Binding a bacterial acyltransferase with a nanobody

The target is a bacterial acyltransferase, with the sequence: HDLDPANRQSMSYAPIHIGKNVWIGANATVLAGVNIGDGAVVTAGAVVTKDVEPNTIVGGVPAKVIKKIEIKDR

The starting nanobody has the sequence: QVQLVESGGGLVQAGGSLRLSCAASGSSFSSANLGWYRQAPGKQRELVATISYGGITDYADSVKGRFTISRDNAKNTVYLQMNSLKPEDTAVYYCRHELLEDLILYRYWGQGTQVTVSS

Predicted structure:
Amino acid sequence: HDLDPANRQSMSYAPIHIGKNVWIGANATVLAGVNIGDGAVVTAGAVVTKDVEPNTIVGGVPAKVIKKIEIKDR
Amino acid sequence: QVQLVESGGGLVQAGGSLRLSCAASGSSFSSANLGWYRQAPGKQRELVATISYGGITDYADSVKGRFTISRDNAKNTVYLQMNSLKPEDTAVYYCRHELLEDLILYRYWGQGTQVTVSS
């Protein structure tokens, strides 16, 4: 496990990728290595442990799919 | 209900700069995701830049490094600073305001402001 502070040069980092037009609610947490697809919605307080498909709303701890996004133009 | 008013467009020489502003009326600006889109004659409206309510920005590849989106929640205003302008940037620029309520994403658009970049 390469998380020893004394050997930071050997640490690896799993980036988070957030797509375009994503909505992330207050106090949501996204774990390392997760990809969030374009147009996804992460509701407030969610803990995202797995990739989120595009145009999908997720919520809860751990986050789960709630539904596909519904858009209303005004 | 949200109303959006863009300003700051105009005619500018290539290599020049403009700053667009979009003032929003209505509640919930600090909770909104904001963006700038543009539409050139005969083309589809395309994304230019977005800024989330938490300050996360994203840019189209064609403007990356030249344009900067920012927001001022105290003034209910989103800005687009456009530097190193090219004739290809000529378009009507539209402000977009998105709000999530009851798991429905509401979108509001401004009327647009013309940007013309001459060679």

All structures here are computed, so every effect on binding is a prediction and not a measurement.

The mutant p.Leu99Met/p.Leu100Met/p.Tyr106Ala (numbered sequentially along the chain) leaves predicted binding essentially unchanged. In the binder's CDR3 loop, two branched side chains become flexible methionines and an aromatic ring is removed. Neither version can be placed reliably on the target, so contacts cannot explain the result. The starting nanobody remains the parent sequence.

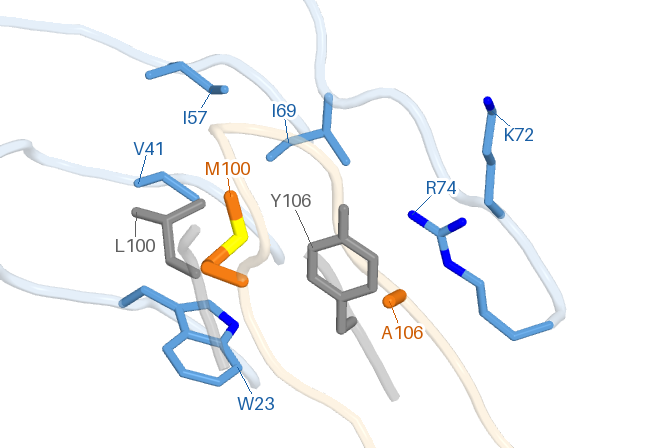
The edits p.Leu100Met/p.Tyr106Ala with target Trp23, Val41, Lys72 and Arg74, showing old side chains in gray, new ones in orange and target residues in blue. Here and below, any dashes link polar atoms that lie close in one sampled model; a bond that most other predictions lack is treated as absent in the text.

With p.Gly54Asn/p.Glu98Asp, the modelled interface improves, and this mutant becomes the parent sequence. The binder now adopts a credible pose. In CDR3, Asp98 keeps the negative charge on a shorter side chain and grazes target Trp23, while Asn54 in CDR2 has no consistent partner. Such sparse contacts do not explain the gain; either edit may act through loop shape.

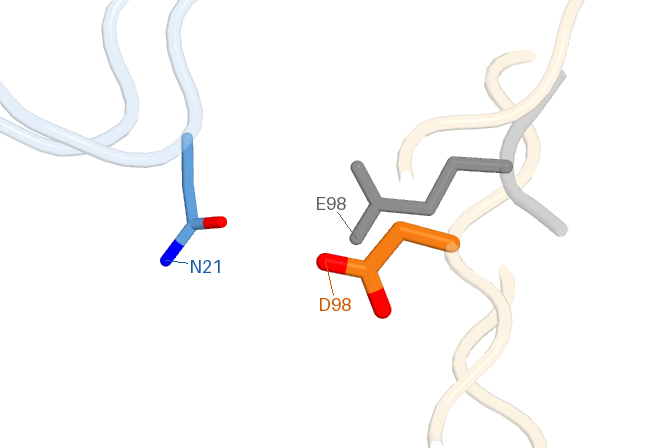
The edit p.Glu98Asp with target Asn21.

The CDR3 mutant p.Asp98Tyr/p.Ile104Gly/p.Tyr106Phe is predicted to bind far worse. In the parent sequence, Asp98 skims target Trp23, Ile104 rests against target Lys72, and Tyr106 meets both Lys72 and Arg74. The mutant has no dependable pose. Glycine removes a packing side chain and may loosen the loop, but the added ring at 98 or the missing hydroxyl at 106 could also matter.

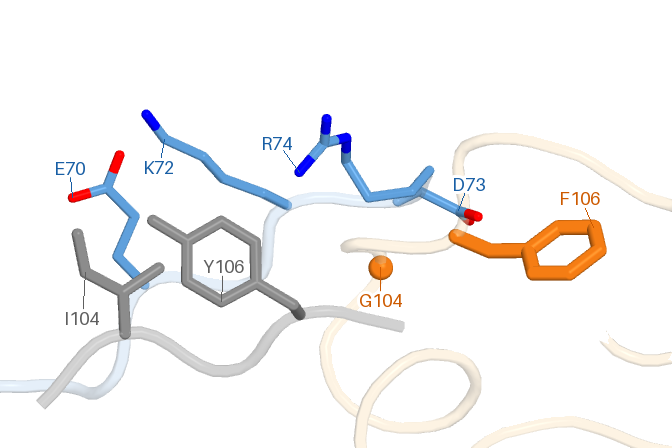
The edits p.Ile104Gly/p.Tyr106Phe laid onto the parent sequence's pose, with target Glu70, Lys72, Asp73 and Arg74.

Combining p.Asn33Lys/p.Leu103Trp/p.Tyr106Asp is predicted to weaken binding greatly. Asn33 in CDR1 ordinarily hydrogen-bonds to the backbone of target Val22 and lies against Trp23, while binder Leu103 touches target Ile57. No clear binding mode survives. Lysine may be too long for that hydrogen bond, tryptophan may crowd Ile57, and aspartate, despite its complementary charge, lacks the ring that Tyr106 presents to target Lys72 and Arg74.

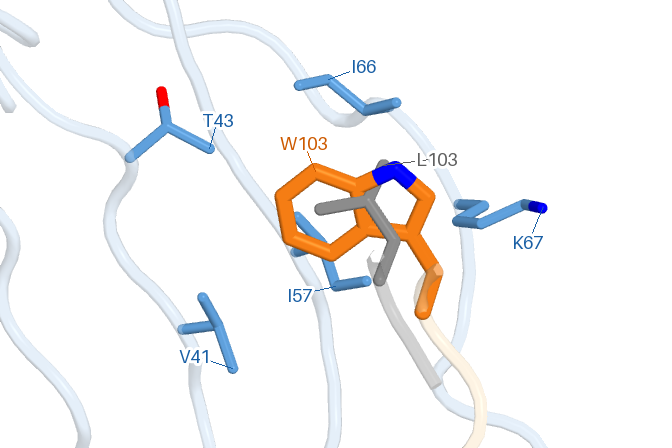
The edit p.Leu103Trp with target Val41, Thr43, Ile57, Ile66 and Lys67.

The modelled interface deteriorates with p.Asp58Ser/p.Leu103Phe/p.Ile104Leu. Serine cannot keep the salt bridge between Asp58 in CDR2 and target Lys20. The other edits stay hydrophobic but reshape the side chains that meet target Ile57 and Lys72. The pose becomes uncertain, and the effects of charge and shape cannot be separated.

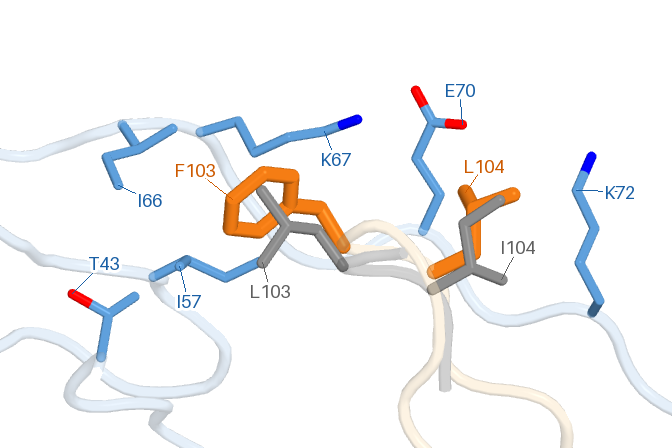
The edits p.Leu103Phe/p.Ile104Leu with target Ile57, Lys67, Glu70 and Lys72.

On its own, p.Leu105Phe is predicted to diminish binding sharply. Leu105 in CDR3 nestles among target Trp23, Ile69 and Ile71, while its backbone hydrogen-bonds to that of the target strand at Glu70 and Lys72. With phenylalanine, the binder no longer settles into a reliable position. A larger, rigid ring probably cannot fit here while the backbones stay paired.

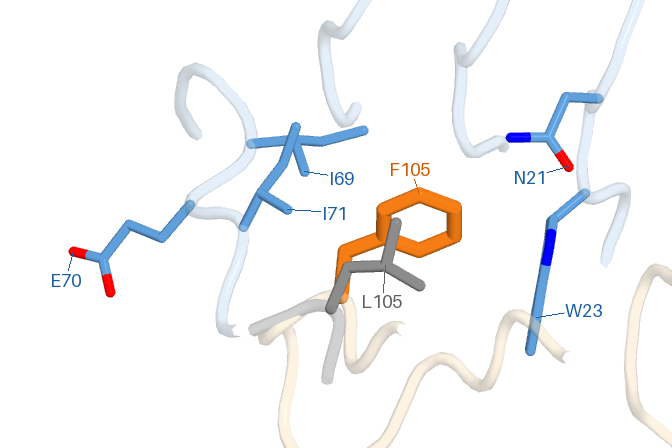
The edit p.Leu105Phe with target Trp23, Ile69, Glu70 and Ile71.

For p.Asn33Gln/p.Tyr106Arg/p.Tyr108Gln, the prediction is much weaker binding, with no well-defined pose. Glutamine keeps the amide of binder Asn33 but extends it, possibly misaligning the bond to the target's Val22 backbone. CDR3 also loses both tyrosines that lie against target Arg74, and Arg106 brings positive charge to a position facing target Lys72 and Arg74. Any of these could contribute.

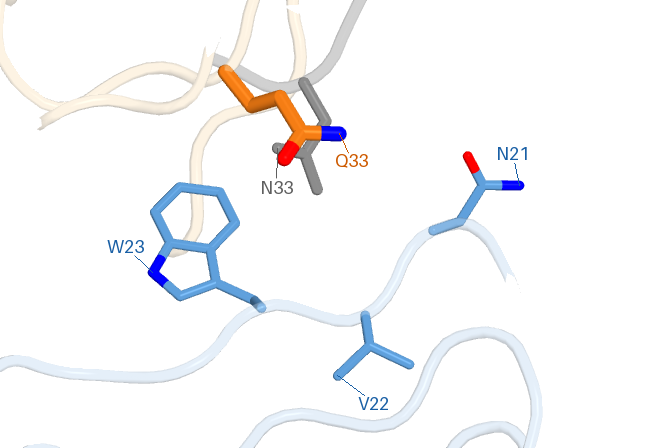
The edit p.Asn33Gln with target Asn21, Val22 and Trp23.

The mutant p.Leu103Ile/p.Leu105Gln is predicted to bind worse, and its placement is unresolved. The first edit moves a branch point in the side chain touching target Ile57. The second puts a polar amide where leucine meets target Trp23, Ile69 and Ile71. Burying an amide among nonpolar groups is usually costly, although this pair does not isolate that effect.

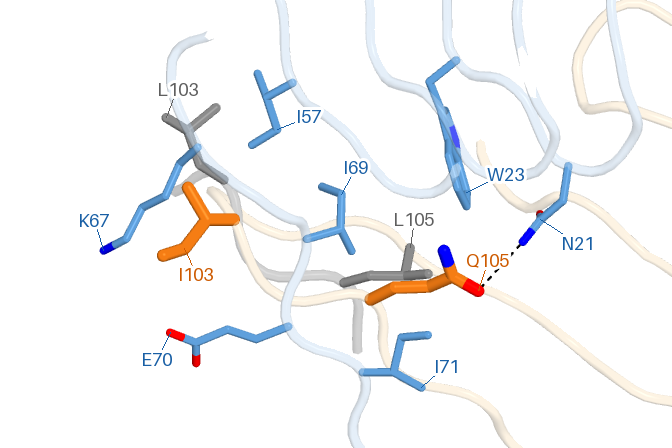
The edits p.Leu103Ile/p.Leu105Gln with target Trp23, Ile57, Ile69 and Ile71.

With p.Ser31Met/p.Ala32Ile/p.Arg96Gln, the modelled interface deteriorates severely. The original residues hardly engage the target: in CDR1, Ser31 brushes target Trp23 and Ala32 has no stable contact, while Arg96 in CDR3 just reaches target Asn21. These contacts do not explain why the mutant lacks a convincing pose. Added bulk or lost charge may disturb the binder's own loops.

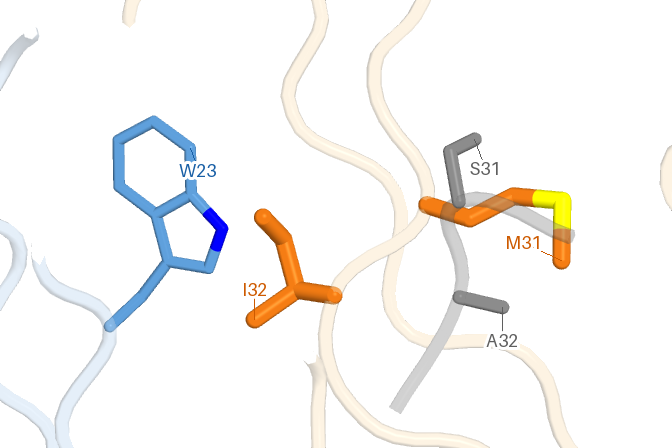
The edits p.Ser31Met/p.Ala32Ile with target Trp23.

The single edit p.Leu105Ile is predicted to strengthen binding and enters the parent sequence. Isoleucine keeps the contacts with target Trp23, Ile69 and Ile71, along with the backbone pairing to Glu70 and Lys72. Elsewhere, binder Ser31 gains a backbone hydrogen bond to target Trp23. Since size and hydrophobicity are conserved, the benefit may come from branching nearer the backbone, which tends to favor strand conformations.

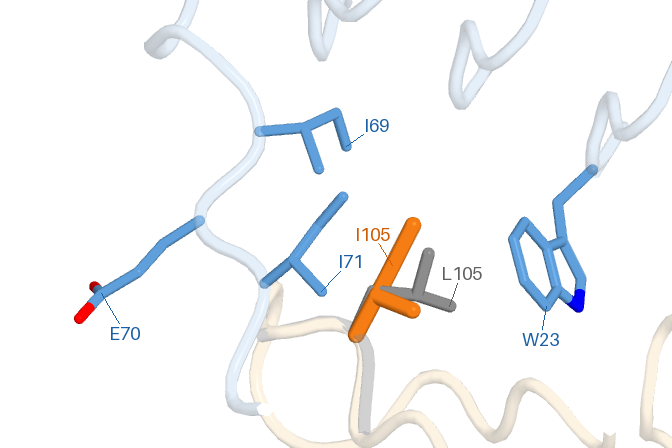
The edit p.Leu105Ile with target Trp23, Ile69, Glu70 and Ile71.

In CDR3, p.Arg96Pro/p.Asp98Leu/p.Tyr108Asn is predicted to diminish binding. Proline gives up a glancing contact with target Asn21, Leu98 stays against target Trp23, and Asn108 adds a hydrogen bond to target Arg74. Binder Glu101 also gains a salt bridge to Arg74, but Ser31 loses its bond to Trp23 and binder Tyr53 shifts its packing from that ring to target Ile24. The new interactions apparently do not repay the rearrangement.

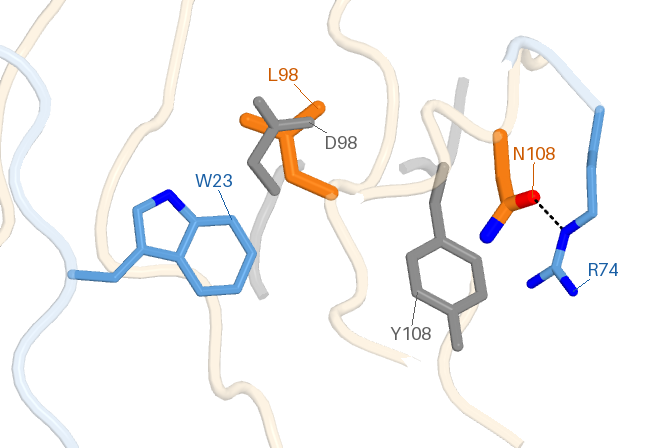
The edits p.Asp98Leu/p.Tyr108Asn with target Trp23 and Arg74, the old binder laid onto the new pose.

Made alone, p.Asp98Ile is predicted to weaken binding substantially. Aspartate in the parent sequence lies against target Trp23, whereas isoleucine meets target Asn21. Binder Asn33 loses its bond to the target's Val22 backbone, and binder Leu47 and Leu103 part from target Lys20 and Ile57, respectively. A new salt bridge from binder Arg107 to target Asp73 does not compensate. A branched hydrophobic residue here seems to shift the wider interface.

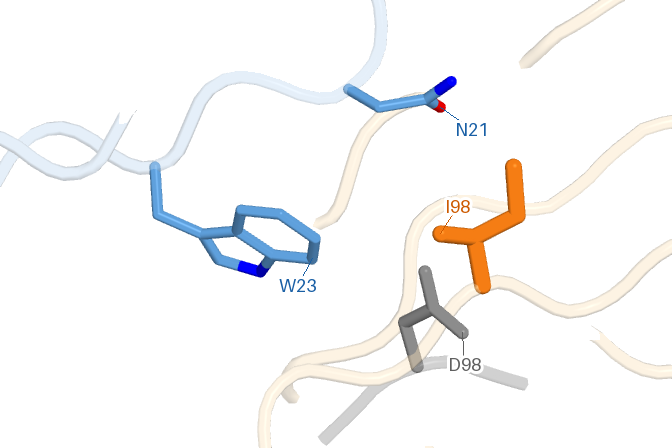
The edit p.Asp98Ile with target Asn21 and Trp23.

The mutant p.Ile105Tyr/p.Tyr108Arg is predicted to bind far worse and has no trustworthy pose. Tyrosine introduces a ring where isoleucine fits among target Trp23, Ile69 and Ile71, plausibly causing the crowding suspected for phenylalanine. Arg108 may add repulsion, since it replaces an aromatic neighbor of target Arg74 with a like charge.

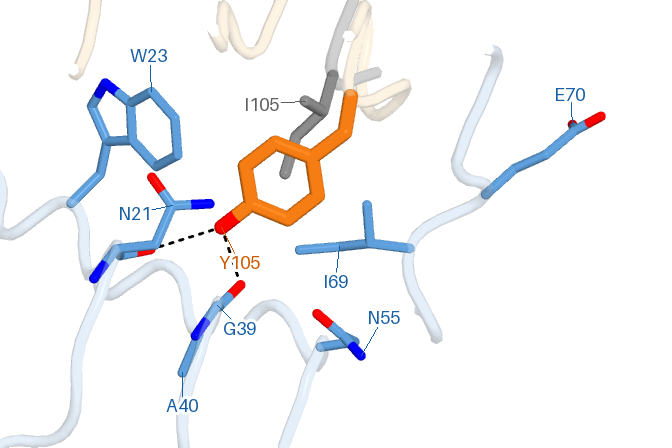
The edit p.Ile105Tyr with target Asn21, Trp23, Gly39, Ile69 and Glu70.

The modelled interface deteriorates under p.Ser31Met/p.Arg96Tyr/p.Ile104Gln. Met31 retains the backbone bond to target Trp23, and Tyr96 gains a hydrogen bond to target Asn21. Gln104 stays against target Lys72 and trades packing with Glu70 for a bond to its backbone, while binder Ile105 loses its own backbone bond to Glu70. Intact strand pairing may be worth more than the hydrogen bonds gained here and elsewhere.

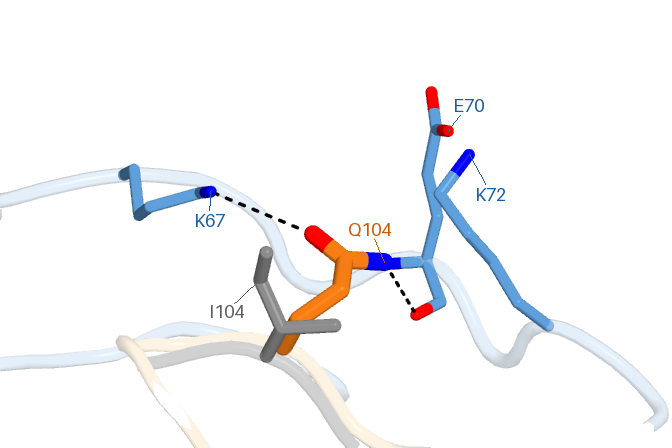
The edit p.Ile104Gln with target Lys67, Glu70 and Lys72.

In CDR2, p.Ser52Thr/p.Tyr53Met/p.Asp58Asn is predicted to boost binding, and all three edits join the parent sequence. Thr52 rests on target Asn21, where serine only grazes Val22. Met53 keeps contact with target Trp23 but gives up tyrosine's hydrogen bond to the Ile24 backbone, which binder Asn54 now engages. Asn58 remains against target Lys20 without the salt bridge, and binder Ser31 loses its bond to Trp23. A better fit along this target loop may outweigh those losses.

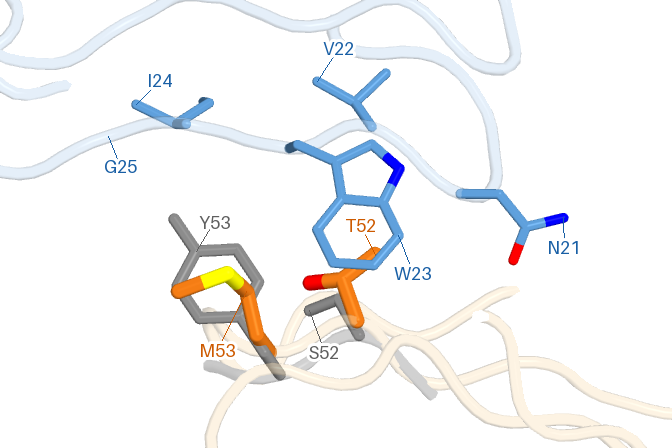
The edits p.Ser52Thr/p.Tyr53Met with target Asn21, Val22, Trp23 and Ile24.

Weaker binding is predicted for p.Asp98Ser/p.Leu103Tyr/p.Tyr106Phe. Ser98 still touches target Trp23, and Tyr103 reaches target Lys67 as well as Ile57. Phe106 keeps target Lys72 but loses Arg74. Although contacts appear elsewhere, the missing hydroxyl at 106, the lost charge at 98 or the bulk at 103 may cost more than they return.

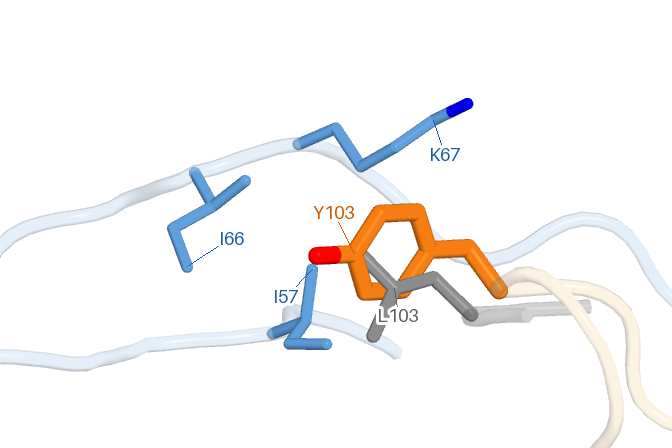
The edit p.Leu103Tyr with target Ile57, Ile66 and Lys67.

With p.Ser31Glu/p.Thr57Ile/p.Leu99Thr, the modelled interface improves, and the mutant becomes the parent sequence. Binder positions 31 and 99 only skim target Trp23 before and after, and position 57 in CDR2 has no persistent partner, so direct contacts offer little explanation. The effect may be indirect, as binder Asn54 now nestles against target Ile24 and binder Ile104 against target Glu70.

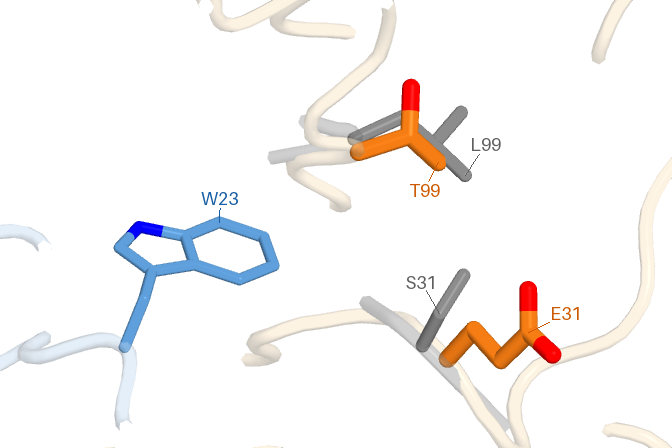
The edits p.Ser31Glu/p.Leu99Thr with target Trp23.

The combination p.Glu31Leu/p.Arg96Tyr/p.Asp98Ile is predicted to diminish binding greatly. Leu31 and Tyr96 remain at the fringe of target Trp23 and Asn21, respectively. Ile98 contacts Asn21 in addition to Trp23, and binder Ile104 parts from target Glu70. The salt bridge between binder Arg107 and target Asp73 again brings no rescue. Given its effect alone, Ile98 is the likeliest cause.

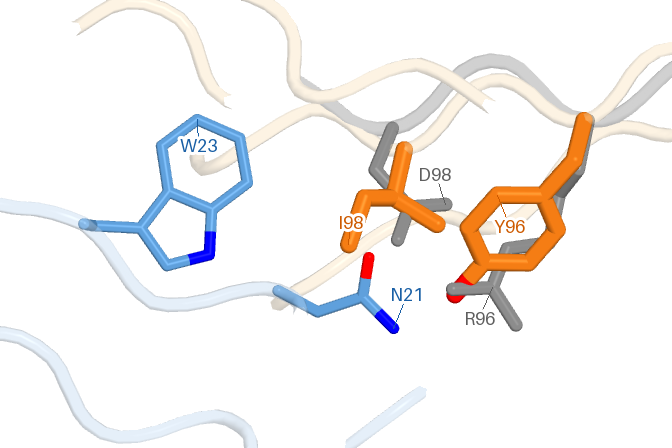
The edits p.Arg96Tyr/p.Asp98Ile with target Asn21 and Trp23.

The best design overall carries p.Ser31Glu/p.Ser52Thr/p.Tyr53Met/p.Gly54Asn/p.Thr57Ile/p.Asp58Asn/p.Glu98Asp/p.Leu99Thr/p.Leu105Ile. It is predicted to bind far better than the starting nanobody, with moderate confidence in the modelled interface. Its sequence is: QVQLVESGGGLVQAGGSLRLSCAASGSSFSEANLGWYRQAPGKQRELVATITMNGIINYADSVKGRFTISRDNAKNTVYLQMNSLKPEDTAVYYCRHDTLEDLIIYRYWGQGTQVTVSS

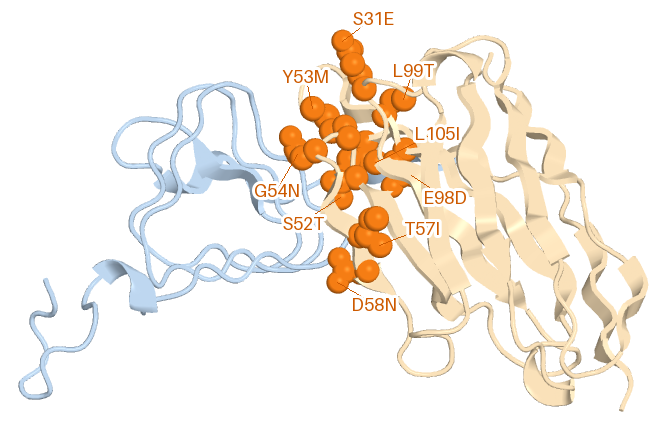
The whole final complex, with the target in pale blue, the binder in pale orange and side chains that differ from the start as orange spheres.

The predictions favor a binder that pairs CDR3 with the target's backbone from Glu70 to Arg74 and surrounds target Trp23. Binder Ile105 and Arg107 supply the pairing, and position 105 does best with a medium aliphatic side chain, isoleucine ahead of leucine. Nearby, the best design keeps Leu100 against target Trp23 and Val41, Leu103 against Ile57, Ile104 against Glu70 and Lys72, and tyrosines at 106 and 108 against Arg74. Along the target loop from Ile18 to Ile24, the binder's short amides Asn33 and Asn54 bond to the backbone, while Thr50, Thr52, Met53, Ile56 and Asn58 provide packing. Aspartate is the favored residue at binder position 98, beside target Trp23.

The predictions argue most directly against phenylalanine at binder position 105 and isoleucine at 98. Combined edits also suggest avoiding tyrosine or glutamine at 105, rings at 103, longer side chains at 33 and positive charge facing target Lys72 and Arg74. Extra hydrogen bonds and salt bridges bring no net predicted gain when the established backbone bonds or the fit around Trp23 are sacrificed for them.